# Editing a nanobody against MinC

The target is the probable septum site-determining protein MinC from Synechococcus elongatus: MSDVDASTPSAEEAIAPDIDSDSDAAVETPAAEPAIAPPIQLEAEGDRWWLRLPSAPPVGQEANADGLTWLDLQQSLQQLLQGQENFWDAGAELHLFADSWLLDGRQLEWLSQQLARVDLKLTRITTQRRQTAVAAVSLGLSIEQPITQADPWQRKTSTSPIAAPLYLKRTLRSGAEVRHNGSVIVVGDVNPGSSIVASGDILVWGNLRGIAHAGAAGNSDATIFALSLAATQLRIGDRLARLPSSQAAGYPETAQVIDGQIQIRRADPGGK

The starting binder is a 112-residue nanobody: EVQLVESGGGLVQAGGSLRLSCVASGITSPLIFMAWYRQPPGNERDWVATILLEYTEYADSVKGRFTVSRDNAKNTLYLQMNSLEPEDTATYYCWDFFRKIWGQGTLVTVSS

Structure prediction before any mutation:
């Protein structure tokens, strides 16, 4: 079998250029493909580090197509990290690509702790699962969700596909960044030091005190709503508003671009 | 084309009750973020209630008397109005925040 080098994976997944672990070969078993590469590897691209999980098990199964369970991945990660020389500066940020794995807060905390033992800081997750994204946000991680289905009620206004709204039943704590190619709904507060970047609308059922950027792909018709809109900086499309630091108004408010300027009004979304 | 159509308005005596409906047609995703507004005769449009999924918020003037709800199977938003007062006389409109569309309105008249 001379084509071990021919199977280049699709570039659609963020495949790291430094996959170099296949050096040592199929030696033993005639029945199966060689098991010479670990299922999980730590990769670098420029100044960023990343960890890509293999494909998740199908619904209702414990193991993926390669026979790997979550426990197997835990063991592989521990082995990988135990043998690593630190080729990165302490505290280097790491981006996890979790595919469609359904991970809860305990699993994500475990991952973060293992990476921290070798001076890597898990800071960002790409996931296809909203439940994993919610767990990640509750731990203060930044999230990216790829589009899995077009949103039929929004028309395309950019070259990028628009995802369904991201729904978070959590307060965004200081340091959290949420970036979503669609609208973002938070049932909870958005605390100072956190940020939301949405290509659609932003809705906060609570106190919005962090940074909010709606219509981030250039849509000036996007709206920001909050039960208490106390953010010091808002962006809609390419417009920016800096607001005085002040007490909450005590009633729901919207921010919209009107006559080329961001204006904040009592929650009257039809007030154009 | 997406449309919102309100219904259920009419004449009612003070202290009475009405239930307004707002039916969305032409949608393929659920009603997520909706509101009721009202415009009293000769006055500005006032916010009445907002619903986000299962969470609700009301204007002070209607708290305890009005209840907003929805039925996603029917793509319908409801406003249950109890203990109606003459000051509740208005044309009532529903609003879809994400789709940015208004209904055409339904008139409620509360007589003393």

The site is a largely hydrophobic patch on MinC's strands, including Tyr167, Ile185, Val187, Leu203, Trp205 and Phe225, with charged Lys169 and Asp201 nearby. The nanobody meets it with its three binding loops, CDR1, CDR2 and CDR3, while its framework touches the target's C-terminal tail. Numbering runs sequentially along each chain rather than by an antibody scheme, and every residue named here with a number above 112 belongs to MinC.

All structures and outcomes here come from computation, and none from measurement. Each mutant is made from, and compared with, the best design so far, called the template.

1. What does Glu57Lys do in CDR2? Prediction: computed binding goes up, and the mutant becomes the template. Both side chains lie against MinC's Trp205 and Leu227, and the binder's Glu54 actually loses its salt bridge to Lys169, so the contacts do not explain the gain. Lysine's longer hydrocarbon stem may suit these nonpolar neighbours, or the reversed charge may help.

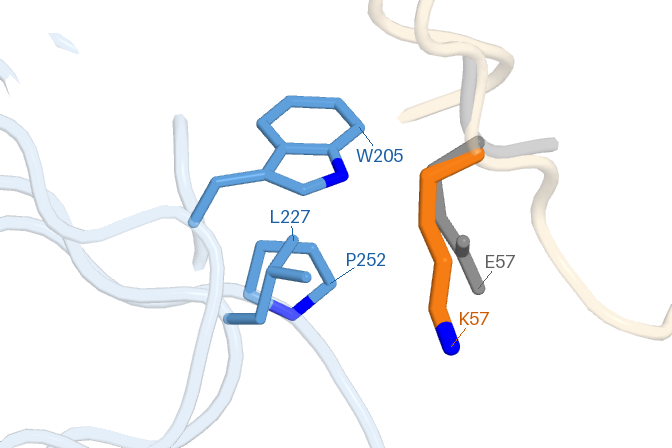
Glu57Lys beside MinC's Trp205 and Leu227, with the old side chain in gray, the new one in orange and target residues in blue. The close-ups each come from a single predicted structure, whose polar contacts are dashed; the text follows the consensus of the predictions, so the two can differ.

2. How does Lys100Arg fare in CDR3? Prediction: it is a poorer predicted binder. Lysine forms a salt bridge with MinC's Asp201, whereas arginine hydrogen bonds to Thr223 and the backbone of Asp221. The binder's Tyr37 also loses a hydrogen bond to the Asp268 backbone. Keeping the charge does not keep the partner, and the new bonds apparently fail to make up for the salt bridge.

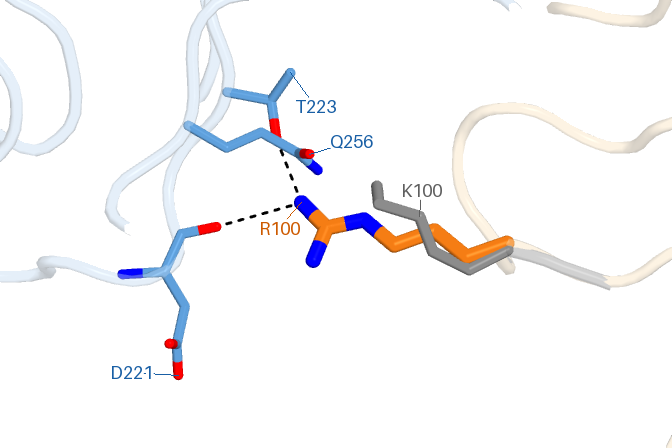
Lys100Arg near MinC's Asp221 and Thr223, with the old binder laid onto the new pose.

3. What follows from Phe98Met, also in CDR3? Prediction: the modelled interaction gets weaker. Phenylalanine rests on the target's Ile185 and Asp201; methionine reaches Pro165 and Leu203 instead, and the pose shifts. The binder's Ile32 picks up Ile185, but Tyr37 loses its hold on Ala267 and Asp268. A rigid ring may seat the nanobody better than a flexible chain does.

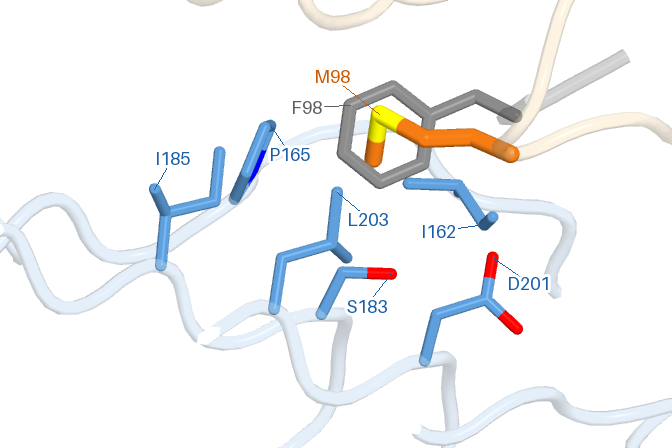
Phe98Met among MinC's Pro165, Ile185, Asp201 and Leu203.

4. What about Phe33Gln + Tyr55His, in CDR1 and CDR2? Prediction: computed binding goes down sharply. In the template, Phe33 covers MinC's Leu203 and Phe225, while Tyr55 lies on Val187 and Trp205 and hydrogen bonds to Lys169. The mutant has no reliable placement, so its contacts cannot be read. Less hydrophobic cover is a plausible cause, but the two edits cannot be separated.

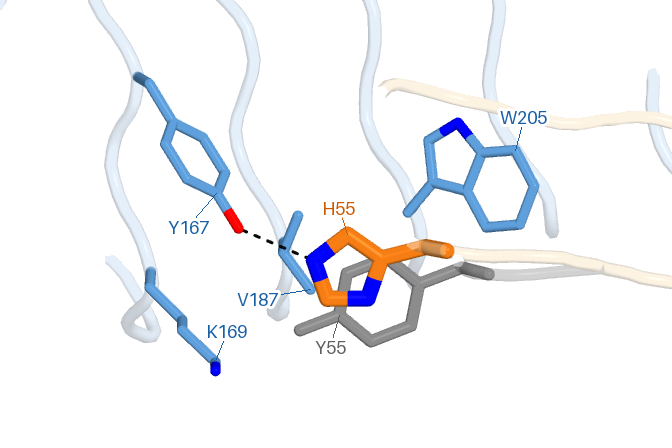
Tyr55His with MinC's Lys169, Val187 and Trp205.

5. Where does Tyr55Glu + Arg99Gly land? Prediction: it comes out behind. Glu55 still touches the target's Val187 and Trp205 and turns the Lys169 hydrogen bond into a salt bridge. In CDR3, Arg99 only grazes Ile162, and glycine makes no lasting contact. The binder's Lys100 and Trp102 gain hydrogen bonds to the target backbone, yet these additions are not enough. The cost could lie in the lost ring, a floppier CDR3, or both.

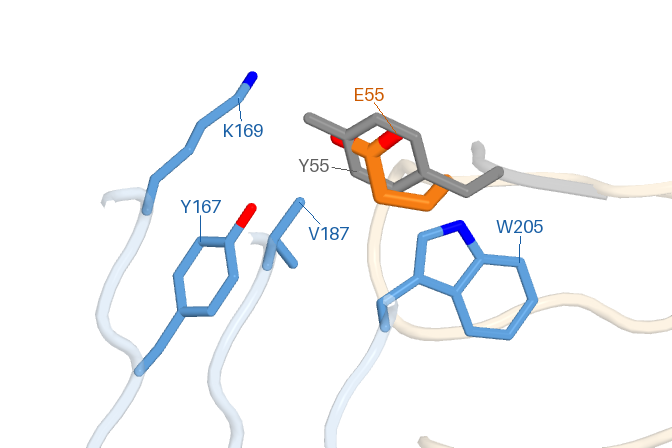
Tyr55Glu beside MinC's Lys169, Val187 and Trp205.

6. And Phe33Gln + Tyr55Asp? Prediction: the pair is expected to impair binding severely, and the complex cannot be placed with confidence. Aspartate could in principle pair with MinC's Lys169, but it offers little surface to replace tyrosine on Val187 and Trp205. Sharing Gln33 with mutant 4 makes that edit a suspect, though both mutants also remove Tyr55.

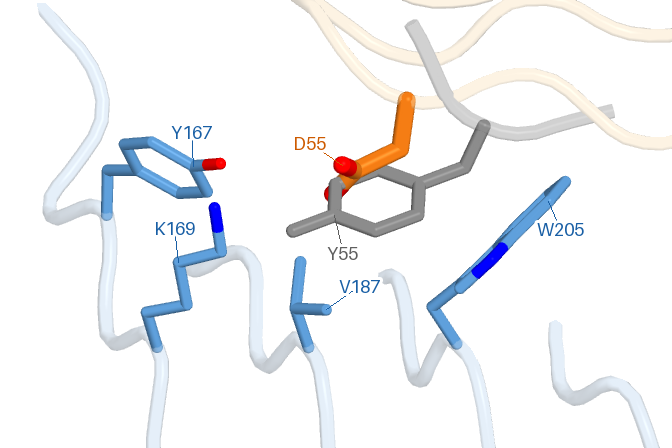
Tyr55Asp near MinC's Lys169, Val187 and Trp205.

7. What happens with Leu53Asn in CDR2? Prediction: this is a better predicted binder, and it takes over as the template. Leucine simply leans on MinC's Tyr167, while asparagine hydrogen bonds to it. The binder's Glu54 regains its salt bridge to Lys169, although Tyr55 and Tyr37 lose hydrogen bonds to Lys169 and the Asp268 backbone, respectively. A polar side chain may be more comfortable than a greasy one at this spot.

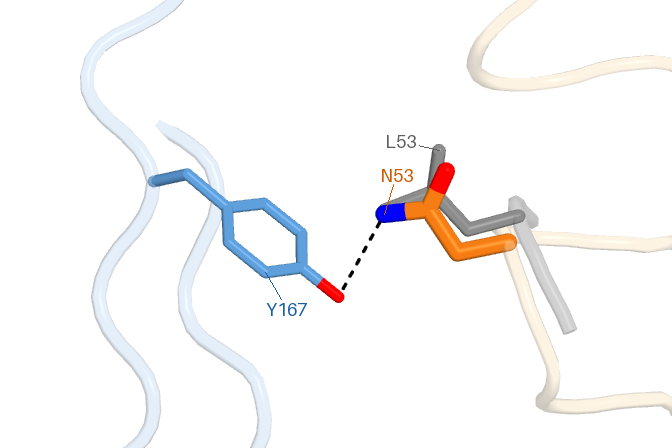
Leu53Asn next to MinC's Tyr167.

8. How does the interface respond to Phe97Glu in CDR3? Prediction: the modelled interaction gets much weaker. The template's ring sits against MinC's Asp201, Thr223 and Phe225, and without it no dependable pose emerges. Glutamate both removes a broad nonpolar surface and would bring a negative charge close to Asp201, so either effect could be responsible.

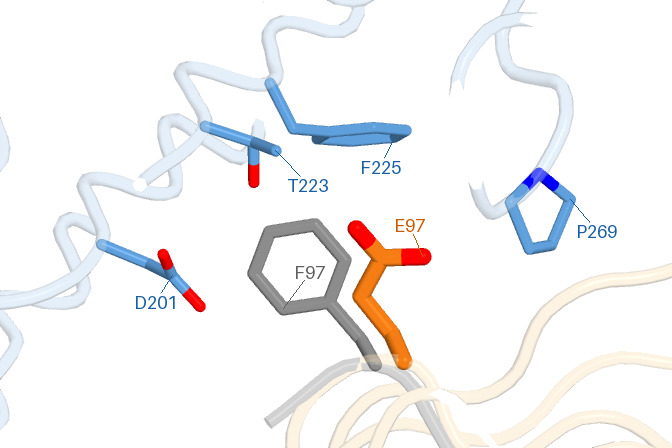
Phe97Glu with MinC's Asp201, Thr223 and Phe225.

9. What does Phe33Pro do in CDR1? Prediction: computed binding is about unchanged, and the template stays. Phenylalanine touches the target's Leu203, Trp205 and Phe225, while proline keeps only Leu203. Other binder residues adjust: Leu31 reaches Pro165 and Tyr167, and Phe97 gains Leu203, as Ile32, Leu52 and Phe97 give up other contacts. An aromatic ring at position 33 thus seems dispensable, perhaps because its neighbours can compensate.

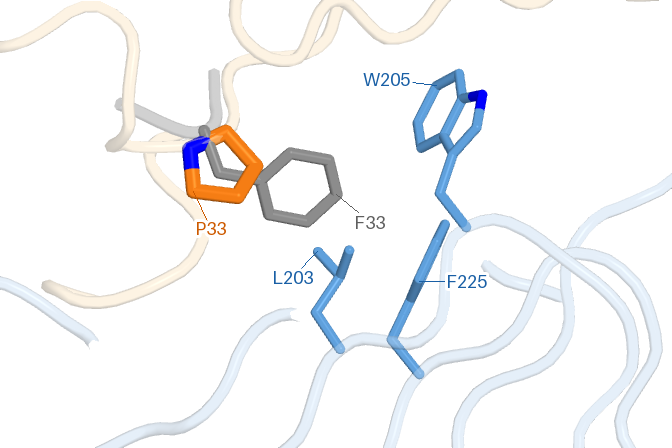
Phe33Pro beside MinC's Leu203, Trp205 and Phe225.

10. What is the effect of Phe97Val? Prediction: it falls far behind, with no trustworthy pose. Valine is nonpolar and uncharged, but probably too short to span MinC's Asp201, Thr223 and Phe225 as the ring does. Taken with mutant 8, this suggests that position 97 needs size and shape, and that charge repulsion alone cannot account for both losses.

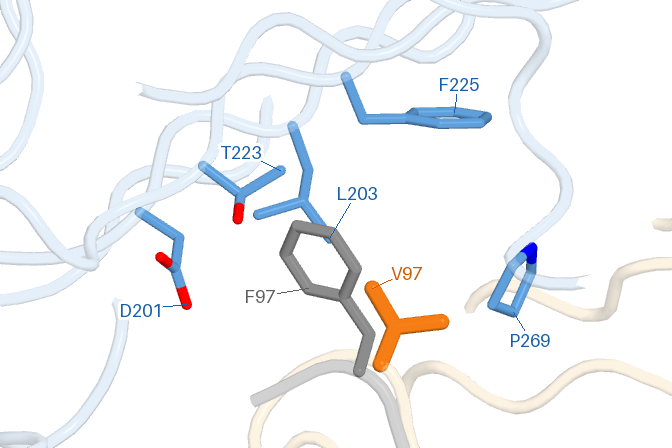
Phe97Val among MinC's Asp201, Leu203, Thr223 and Phe225.

11. How does Leu31Ile + Phe33Tyr fare in CDR1? Prediction: it comes out ahead, and both edits enter the template. Neither residue at position 31 touches MinC steadily. Tyr33 keeps Leu203 and Trp205, leaves Phe225, meets Gly270 and hydrogen bonds to the backbone of Pro269 and Gly271 in the tail. The pose shifts: the binder's Ser29 gains Ala164 and Ile32 gains Ile185, while Tyr37 trades Ala267 and Pro269 for a hydrogen bond to Asp268, and Trp47 leaves Pro252. Tyrosine's hydroxyl offers an appealing explanation, but Ile31 could contribute by shaping the loop.

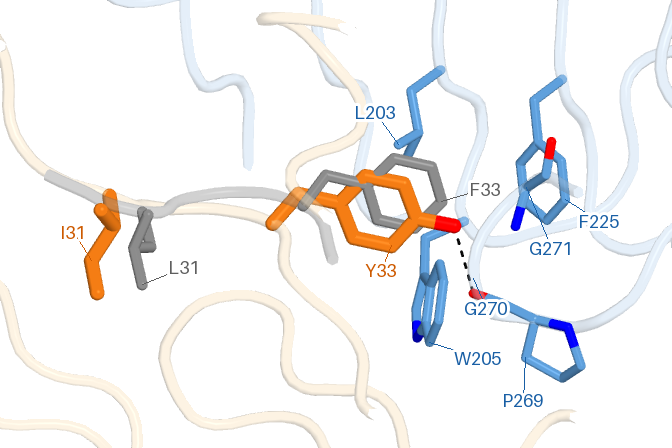
Phe33Tyr and Leu31Ile, with MinC's Leu203, Trp205 and Pro269 to Gly271.

12. What comes of Asn53Ser? Prediction: the modelled interaction holds about level, so Asn53 stays. Serine still touches MinC's Tyr167 but lacks asparagine's hydrogen bond to it. That bond therefore looks optional, and the gain in mutant 7 may owe more to exchanging leucine for something small and polar.

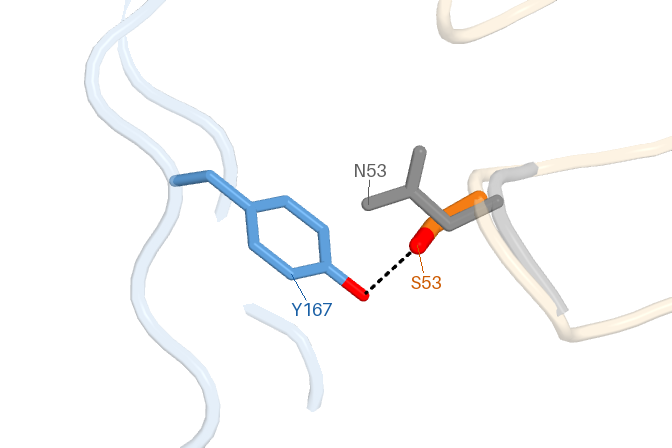
Asn53Ser next to MinC's Tyr167.

13. What about Ser29Arg + Leu52Ile, in CDR1 and CDR2? Prediction: this is a far poorer predicted binder, and its placement is too uncertain to interpret. In the template, Ser29 hydrogen bonds to the backbone of MinC's Ile162 and touches Ala164, while Leu52 rests on Ile185 and Trp205. Arginine could crowd the first spot and isoleucine could fit the second poorly; this pair alone cannot say which matters.

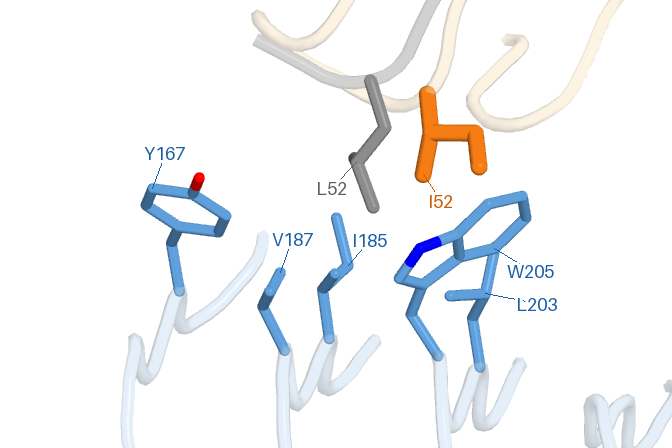
Leu52Ile among MinC's Ile185, Val187, Leu203 and Trp205.

14. What does Leu52Ile do on its own? Prediction: computed binding goes down steeply, again without a reliable pose. This edit is enough to produce a drop like that of mutant 13, which leaves the effect of Arg29 unknown. Isoleucine matches leucine in size but branches closer to the backbone, so the fit against MinC's Ile185 and Trp205, or the shape of CDR2 itself, appears very exacting.

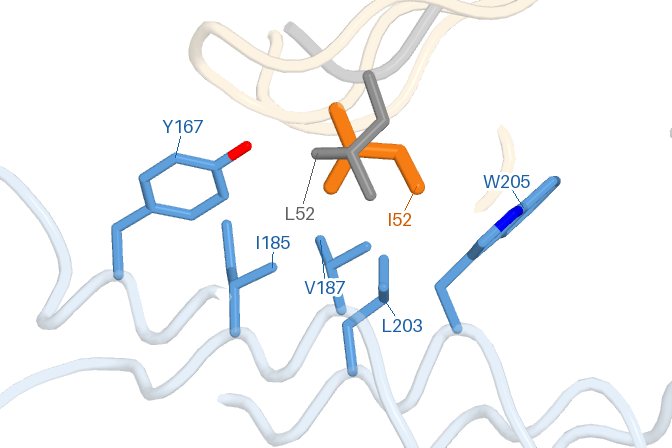
Leu52Ile as a single edit, near MinC's Ile185 and Trp205.

15. Where does Thr50Ser + Leu52Phe land in CDR2? Prediction: it is expected to impair binding greatly, and no convincing complex forms in the model. Thr50 nestles against the target's Pro269 and Gly270 and hydrogen bonds to their backbone. Serine keeps the hydroxyl but drops a methyl group, while phenylalanine adds bulk where leucine meets Ile185 and Trp205. Crowding would fit the sensitivity already seen at position 52, though neither edit is isolated.

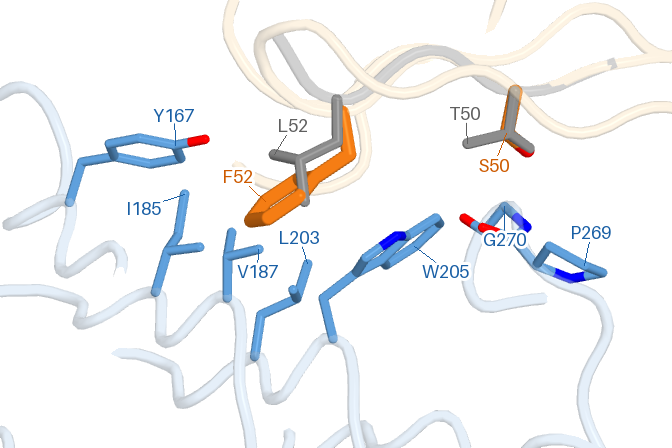
Leu52Phe and Thr50Ser near MinC's Ile185, Trp205, Pro269 and Gly270, with the mutant laid onto the earlier design's pose.

16. How does Thr50Glu + Tyr55Ile fare? Prediction: the modelled interaction gets far weaker, leaving the pose unresolved. Glutamate would put a longer, charged side chain where threonine meets MinC's Pro269 and Gly270. Isoleucine cannot make the hydrogen bond to Lys169 that tyrosine forms while lying against that lysine and Val187. Either change could be costly.

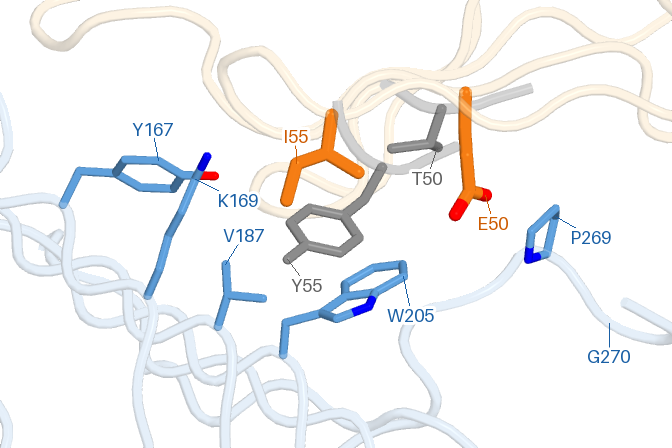
Tyr55Ile and Thr50Glu with MinC's Lys169, Val187, Pro269 and Gly270.

17. What happens with Thr28Val in CDR1? Prediction: computed binding stays about the same, and the template is kept. Threonine touches MinC's Pro161, while valine has no consistent partner. The binder also loses the contacts of Ser29 with Ala164 and Ile32 with Ile185, along with Tyr55's hydrogen bond to Lys169. These particular contacts seem to matter little.

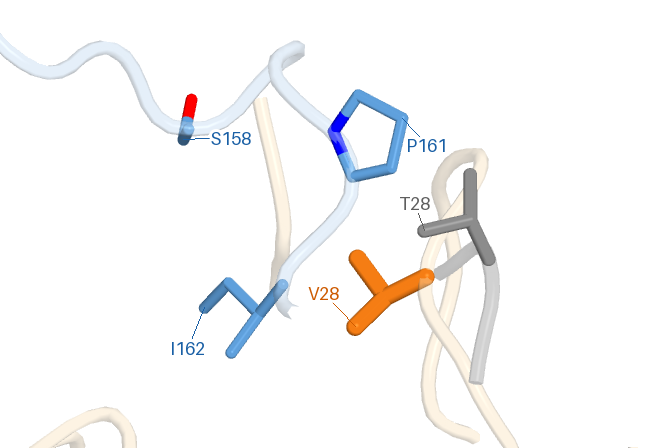
Thr28Val near MinC's Pro161 and Ile162.

The best design overall is mutant 11, carrying Leu31Ile + Phe33Tyr + Leu53Asn + Glu57Lys. It is a far better predicted binder than the starting nanobody, and its interface is modelled with confidence.

Its sequence is: EVQLVESGGGLVQAGGSLRLSCVASGITSPIIYMAWYRQPPGNERDWVATILNEYTKYADSVKGRFTVSRDNAKNTLYLQMNSLEPEDTATYYCWDFFRKIWGQGTLVTVSS

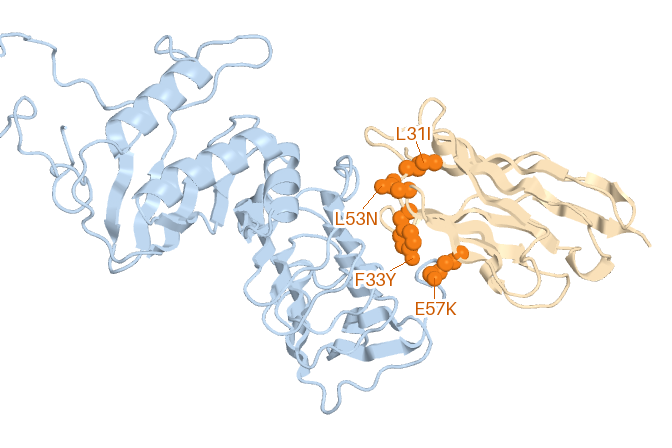
The whole final complex, with MinC in pale blue, the nanobody in pale orange and the side chains that differ from the start as orange spheres.

So what does MinC want from a binder? The predictions favor closely fitted nonpolar side chains over its strands. The clearest cases are the binder's Leu52, against Ile185 and Trp205, and Phe97, which ends up against Leu203, Thr223 and Gly271. Phe98 adds a second ring across Pro165, Ile185 and Leu203.

Around that core, they favor lysine at 100 to pair with MinC's Asp201, lysine over glutamate at 57 beside Trp205 and Leu227, and a small polar residue at 53 beside Tyr167. Tyr33, which arrives together with Ile31, links the hydrophobic patch to the target's tail, where the binder's Thr50, Tyr37 and Trp95 also make hydrogen bonds. Thr50 and Tyr55 are sensible to keep, although they are only ever changed alongside other edits. Position 28 appears more forgiving.

The predictions argue against shrinking or charging position 97, and against assuming that a similar side chain is a safe one. Leu52Ile, Phe98Met and Lys100Arg each preserve the general chemistry, and each lowers computed binding.